The target, a putative bacterial CheA signal transduction histidine kinase (possibly just one domain of it): MGARSDLDSTFDYEIVDEFLEHYSMMVDSMDIMIIDLSKPNMYEQSIDELFRVFHNIKSASSYLKISQMAKLAAFVEDALENIRTNHSSANEETINWLLEISDMFNAWKNDLTLDKELSRIKFSLLKLPDLENN

The starting binder, a 114-residue nanobody (VHH): QVQLVESGGGLVQAEGSLRLSCLVSGDIFSEAALGWYRQAPGKQREFVARINSEGRIIYADSVRGRFTISKDNSKKTLYLQMGSLQPEDTAVYYCRLSGDDVYWGQGTQVTVSS

Structure prediction before any mutation:
């Protein structure tokens, strides 16, 4: 049984549809925000937008009991909070780590759209790069 | 050992085209995320394009619609087809491979004259 079918069996169809629509929009916008973190004039806006994206994903996926999505979103949210307080730009390793994070959330978008089992989190995503170097 | 060798750079007139290649030695090519970056004189290195192991592609806004990233797993080669080139595309272009470790090529110069 696929992930979409599991959600539909537990939650109102309209709630699941609204989640998937908003999730897809948030995931589709990640890459531009991530790339803009390397630009000093875009950094503050982009880090704040990314924080909100992962906060919203964490909240929604927690409500729908999509636990691995909620856990990864929380992990990324915590990392972004740490970065947000300390820097005027993100280093290349942070940018590339976030692009790998985006790959994971895009894989889950495709899994939900195609009613597949959710892909497992890549272990490497749980190893933070050096977020403090510029 | 993993080595990345870029080629295909050179001098081209505005509105011209070039194809960059990055040959990768080693077995990790098909499992890695691959990308192109560029650095113009006096500027920080900037992202150009990325293709992951599953074929998902991301472009910088400044090159979308003009550049095409692709790869050939059998040849272990990453490509960047650059069209509609403008003087602001002048830079050293670097190939990047990300697996367990990160590898960079030495770069290839692209110069676009008006």
């Amino acid at each position: 049984m696929g992930a979409r079918s599991d959600l539909d069996s537990t939650f109102d169809y309209e709630i699941v549809d609204e989640f998937l629509e908003h999730y897809s929009m948030m995931v589709d916008s990640m890459d531009i925000m991530i790339i803009d973190l390397s630009k000093p004039n875009m950094y503050e806006q982009s880090i704040d937008e990314l924080f909100r994206v992962f906060h919203n994903i964490k909240s929604a996926s927690s409500y729908l009991k999509i636990s691995q999505m909620a856990k990864l979103a929380a992990f990324v949210e915590d990392a972004l909070e740490n970065i947000r307080t300390n820097h005027s730009s993100a280093n290349e390793e942070t940018i590339n780590w976030l692009l790998e994070i985006s790959d994971m959330f895009n894989a889950w978008k495709n899994d939900l759209t195609l009613d597949k089992e959710l892909s497992r989190i890549k272990f490497s995503l749980l190893k933070l790069p050096d977020l403090e170097n510029n | 050992q993993v080595q990345l060798v870029e080629s295909g750079g050179g001098l081209v007139q505005a509105e011209g085209s070039l194809r960059l290649s990055c040959l990768v030695s080693g077995d990790i090519f098909s499992e890695a995320a691959l990308g192109w970056y560029r650095q113009a004189p006096g500027k920080q290195r900037e992202f150009v394009a990325r293709i992951n192991s599953e074929g998902r592609i991301i472009y910088a806004d400044s090159v979308r619609g003009r550049f095409t990233i692709s790869k050939d797993n059998s040849k272990k080669t990453l490509y960047l087809q650059m069209g509609s080139l403008q003087p602001e595309d002048t830079a050293v272009y670097y190939c990047r491979l990300s697996g367990d470790d990160v590898y960079w090529g030495q770069g290839t110069q692209v110069t676009v004259s008006s």

The site is mostly helical. It combines acidic target residues (Asp31, Glu92, Glu100, Asp103) with hydrophobic ones (Ile32, Ile35, Ile95, Leu99) and neutral polar ones (Ser38, Asn96, Ser102, Asn106), plus Lys127 from a loop. Numbering runs sequentially along each chain, with no antibody scheme. Nothing here has been tested at the bench, so all the structures and all the effects on binding are a model's predictions.

In the starting complex, the nanobody's CDR2 brings Arg50, Asn52 and Arg56 to the target's Asp103, and Ile58 to its Asp31. From CDR3, Arg96 rests against the target's Asn96 and Ser98 hydrogen bonds to its Glu100. The framework takes part too: Tyr37 meets the target's Asn96, Phe47 its Ile35, and Arg45 and Trp104 its Glu92. Each mutant is built on the best design so far and compared with it.

R56N, in CDR2, is far less likely to bind, by the model. The original arginine forms salt bridges with the target's Asp31 and Asp103, hydrogen bonds to its Ser102 and lies against its Asn106. With asparagine there, the model cannot place the nanobody with confidence. A short, neutral amide presumably cannot span the two carboxylates or offset their charge. The starting design stays.

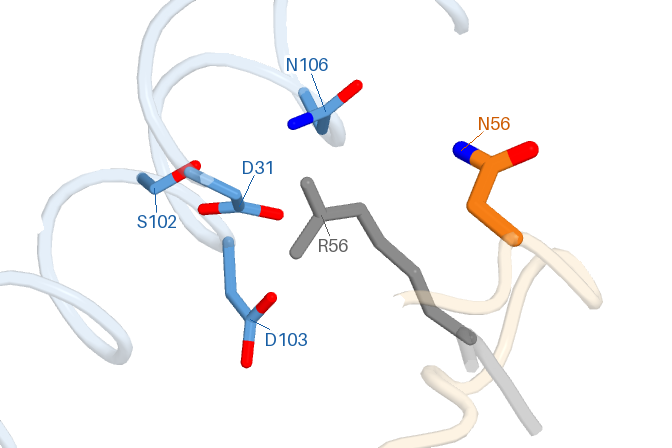
R56N near the target's Asp31, Ser102, Asp103 and Asn106, with the old side chain in gray, the new one in orange and target residues in blue. These views use one predicted model apiece and draw its polar contacts as dashes; the description keeps to bonds found in a majority of the models.

R56L is also far inferior by the score, and again no reliable pose emerges. Leucine keeps some of arginine's hydrocarbon bulk but can form neither the salt bridges nor the hydrogen bond. That suggests bulk alone is of little use in such a polar patch, and the mutation is dropped.

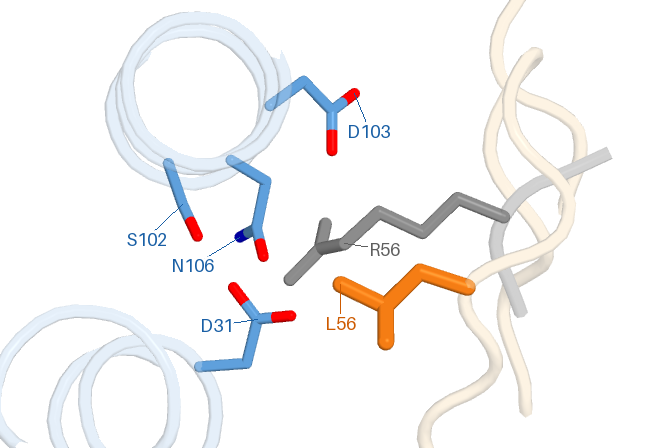
R56L alongside target residues Asp31, Ser102, Asp103 and Asn106.

With R50K, the model finds binding much less likely. Arg50, also in CDR2, lies on the target's Leu99 and forms a salt bridge with its Asp103, while the lysine mutant has no trustworthy pose. Since lysine keeps the positive charge, charge alone seems insufficient. It is a little shorter and lacks the flat guanidinium group, so it may be unable to serve both partners at once. Arginine stays.

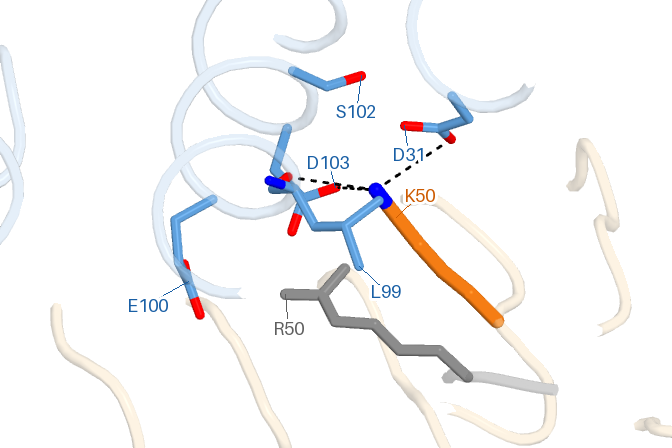
R50K with the target's Asp31, Leu99, Glu100, Ser102 and Asp103.

I58V comes out superior by the score. Isoleucine at this CDR2 position packs against the target's Asp31, and valine keeps that contact while also touching its Ile35. Removing one carbon may let the loop settle closer to the hydrophobic part of the site, although the contacts change only modestly. This mutant becomes the best design so far.

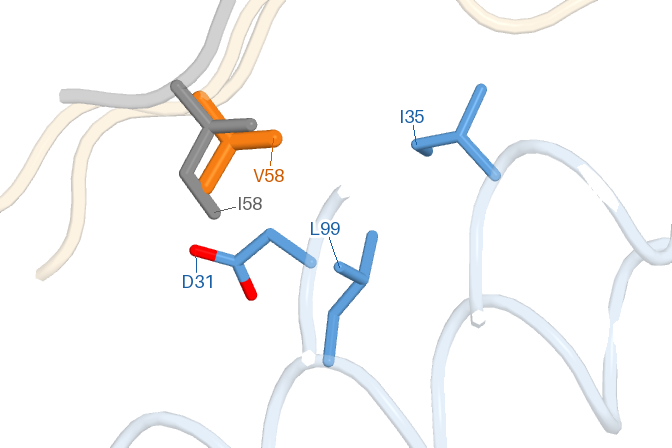
I58V next to Asp31, Ile35 and Leu99 of the target.

V102S, in CDR3, is more likely to bind, by the model. The valine has no consistent contact with the target, and the serine only grazes the target's Glu93 and Asn96. Nearby, the binder's Ser98 switches its hydrogen bond from the target's Glu100 to Asn96, while the binder's Tyr37 and Arg96 lose their hydrogen bonds to that asparagine. These contacts do not really explain the gain, though a small hydroxyl may suit the polar surroundings better than valine does. The best design so far is now I58V/V102S.

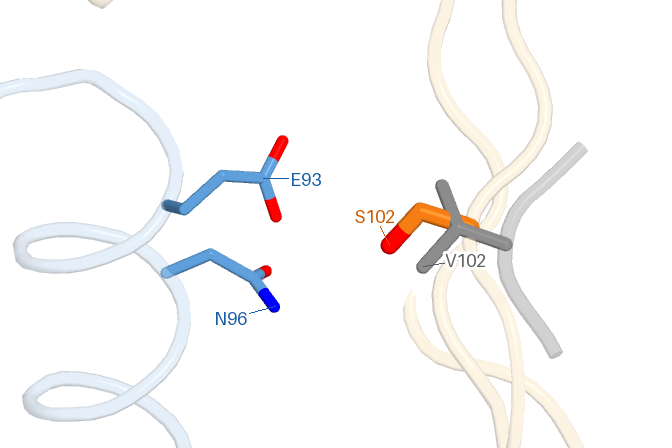
V102S with target residues Glu93 and Asn96.

The score puts D100F far below that design. The binder's Asp100, in CDR3, just brushes the target's Ser124, whereas phenylalanine packs against both Phe123 and Ser124. The binder's Arg96 also regains its hydrogen bond to the target's Asn96. In the framework, however, Arg45 stops packing on the target's Glu92, and Asp61 loses a salt bridge with its Lys39. One reading is that the ring gains contact at the edge of the site by disturbing the fit elsewhere. Aspartate is retained.

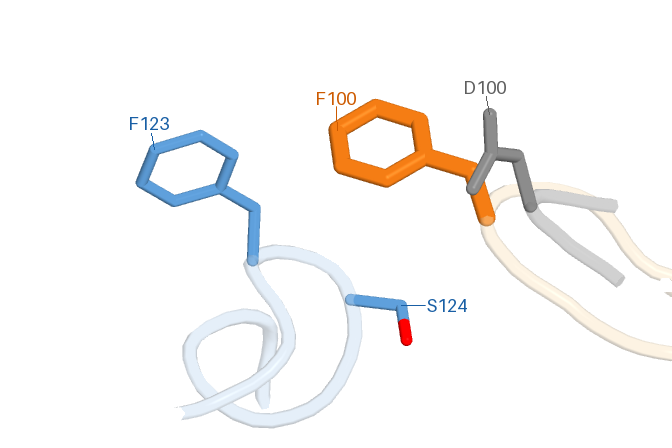
D100F beside the target's Phe123 and Ser124.

A33Y, in CDR1, makes binding far less likely, by the model. The alanine has no steady partner on the target, and the tyrosine mutant cannot be docked with confidence, so there are no new contacts to interpret. A large ring may simply crowd the area near the target's Glu100 and Asp103. A residue without contacts does not necessarily have room to grow, and alanine stays.

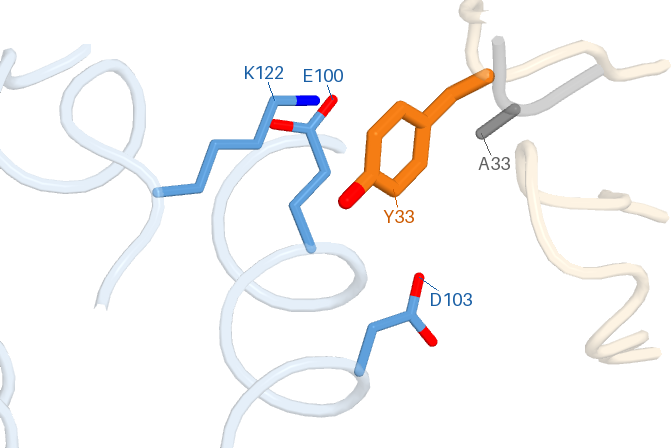
A33Y with Glu100, Asp103 and Lys122 of the target.

R56E is greatly inferior by the score and yields no dependable pose. It replaces the arginine that bridges the target's Asp31 and Asp103 with another carboxylate. Two attractions would become repulsions, which is the likely explanation, and the mutation is not kept.

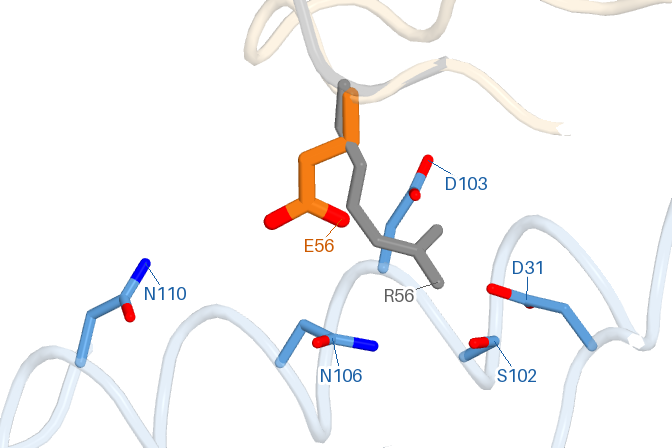
R56E laid onto the earlier design's pose, with target residues Asp31, Ser102, Asp103, Asn106 and Asn110.

For R56Y, the model again rates binding as much less likely, and the nanobody's placement is uncertain. Tyrosine is long and can donate a hydrogen bond, but it is rigid and neutral. Its single hydroxyl is probably a poor substitute for a guanidinium group shared among the target's Asp31, Asp103 and Ser102. The best design so far is unchanged.

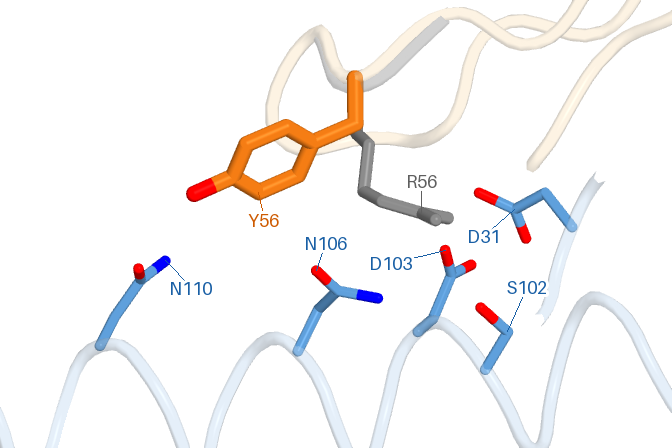
R56Y overlaid on the earlier design's pose, near the target's Asp31, Ser102, Asp103, Asn106 and Asn110.

R56H falls far behind by the score. The pose shifts, and histidine makes no lasting contact in place of arginine's salt bridges, hydrogen bond and packing. The binder's Trp104 also comes away from the target's Glu92, across the interface. Histidine is shorter and mostly uncharged at neutral pH, and the distant loss suggests that Arg56 helps orient the whole nanobody. Arginine remains.

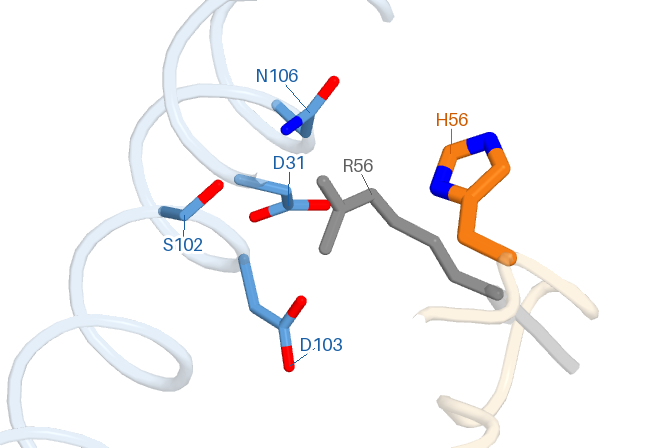
R56H with the target's Asp31, Ser102, Asp103 and Asn106.

R96Y, in CDR3, is more likely to bind, by the model. In the design it is built on, the arginine forms a salt bridge with the target's Glu93 and packs against its Asn96. Tyrosine gives up the salt bridge but both packs against Asn96 and hydrogen bonds to it, and the binder's Tyr37 gains the same two interactions.

Elsewhere, the binder's Arg45 loses its salt bridge with the target's Glu92. The binder's Asp61 loses one with the target's Lys39, but also escapes the like charge of its Asp36. The inference is that two tyrosines fitted around a neutral amide are worth more here than those ion pairs. The best design so far becomes I58V/R96Y/V102S.

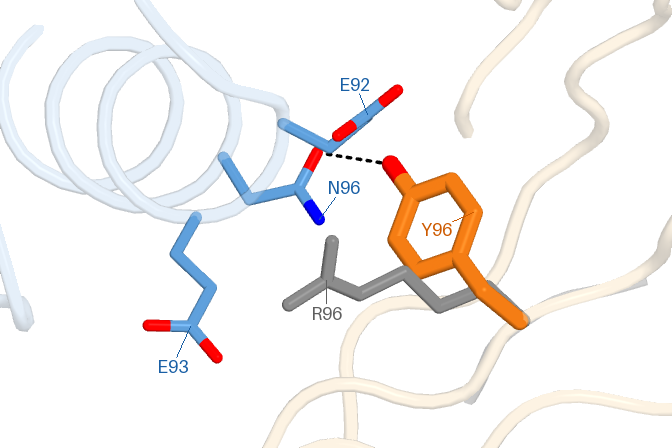
R96Y among target residues Glu92, Glu93 and Asn96.

V58I, which restores the original residue, is about level by the score. In this background, valine and isoleucine both pack against just the target's Asp31. The earlier advantage of valine therefore seems to depend on the rest of the sequence, rather than on a strict size limit. Valine is kept.

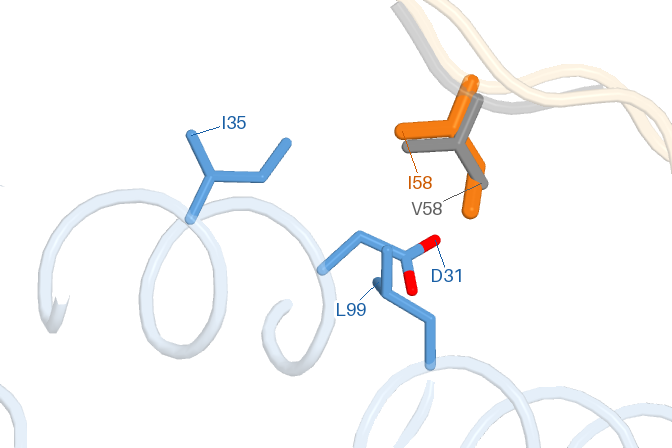
V58I near the target's Asp31, Ile35 and Leu99.

By the model, R50I is far less likely to bind, and it has no convincing pose. Isoleucine could in principle pack on the target's Leu99 as arginine does, but it is short and offers nothing to Asp103. Hydrophobic character alone does not appear to be enough, so the mutation is discarded.

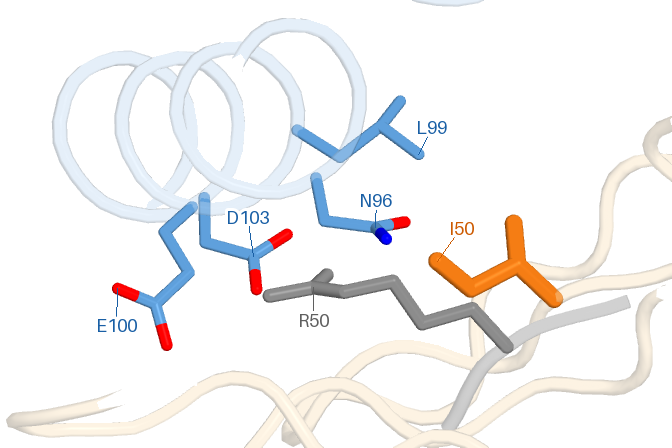
R50I with Asn96, Leu99, Glu100 and Asp103 of the target.

R50Y is about as likely to bind as the best design so far, by the model. Tyrosine keeps the packing on the target's Leu99 and replaces the salt bridge to Asp103 with a hydrogen bond and packing. The binder also gains contacts from Ala33 to the target's Glu100, from Arg56 to its Ser102 and from Val58 to its Leu99.

Taken with lysine and isoleucine, this suggests that position 50 needs a long side chain with a flat group and a hydrogen bond donor, with charge optional. As there is no net gain, arginine stays.

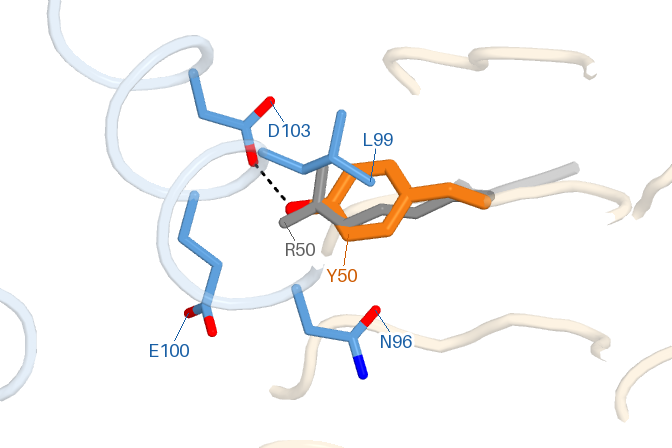
R50Y beside the target's Asn96, Leu99, Glu100 and Asp103.

R56E, this time in the design carrying R96Y, is inferior by the score. Arginine's contacts with the target's Asp31, Ser102, Asp103 and Asn106 are gone, and the glutamate sits close to the like charge of Asp103. The drop is smaller than before, perhaps because the binder's Tyr96 helps hold the complex together, but the mutation is still not kept.

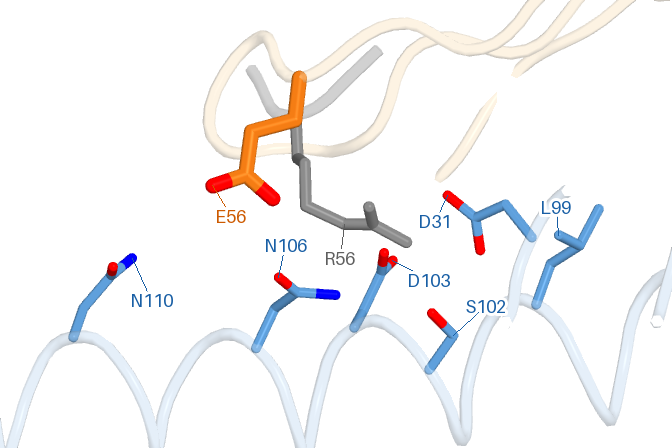
R56E with target residues Asp31, Leu99, Ser102, Asp103, Asn106 and Asn110.

The best design overall is I58V/R96Y/V102S, which has a confidently predicted interface and is far superior to the start by the score: QVQLVESGGGLVQAEGSLRLSCLVSGDIFSEAALGWYRQAPGKQREFVARINSEGRIVYADSVRGRFTISKDNSKKTLYLQMGSLQPEDTAVYYCYLSGDDSYWGQGTQVTVSS

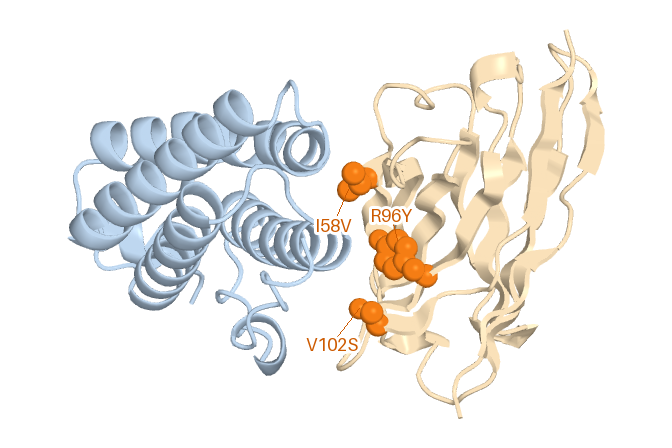
The whole final complex, with the target in pale blue, the binder in pale orange and the side chains that differ from the start as orange spheres.

For this target, the predictions favor an interface built around its Asp103 and Asn96. On the binder, position 56 wants arginine, which reaches both Asp31 and Asp103 and outperforms every replacement tried. Position 50 wants arginine or tyrosine, to cover the target's Leu99 while bonding to Asp103. At position 96, tyrosine is preferred, joining Tyr37 around the target's Asn96. Serine is favored over valine at binder position 102, and valine does at least as well as isoleucine at 58.

The binder's Asn52 and Ser98 add hydrogen bonds to the target's Asp103 and Glu100, while Phe47 covers its Ile35 and Leu99, and Arg45 and Trp104 pack on its Glu92. None of these binder residues is mutated here, so their importance is inferred from contacts alone. The predictions argue against neutral or acidic residues at binder position 56, lysine or isoleucine at 50, and large aromatic rings at 33 or 100.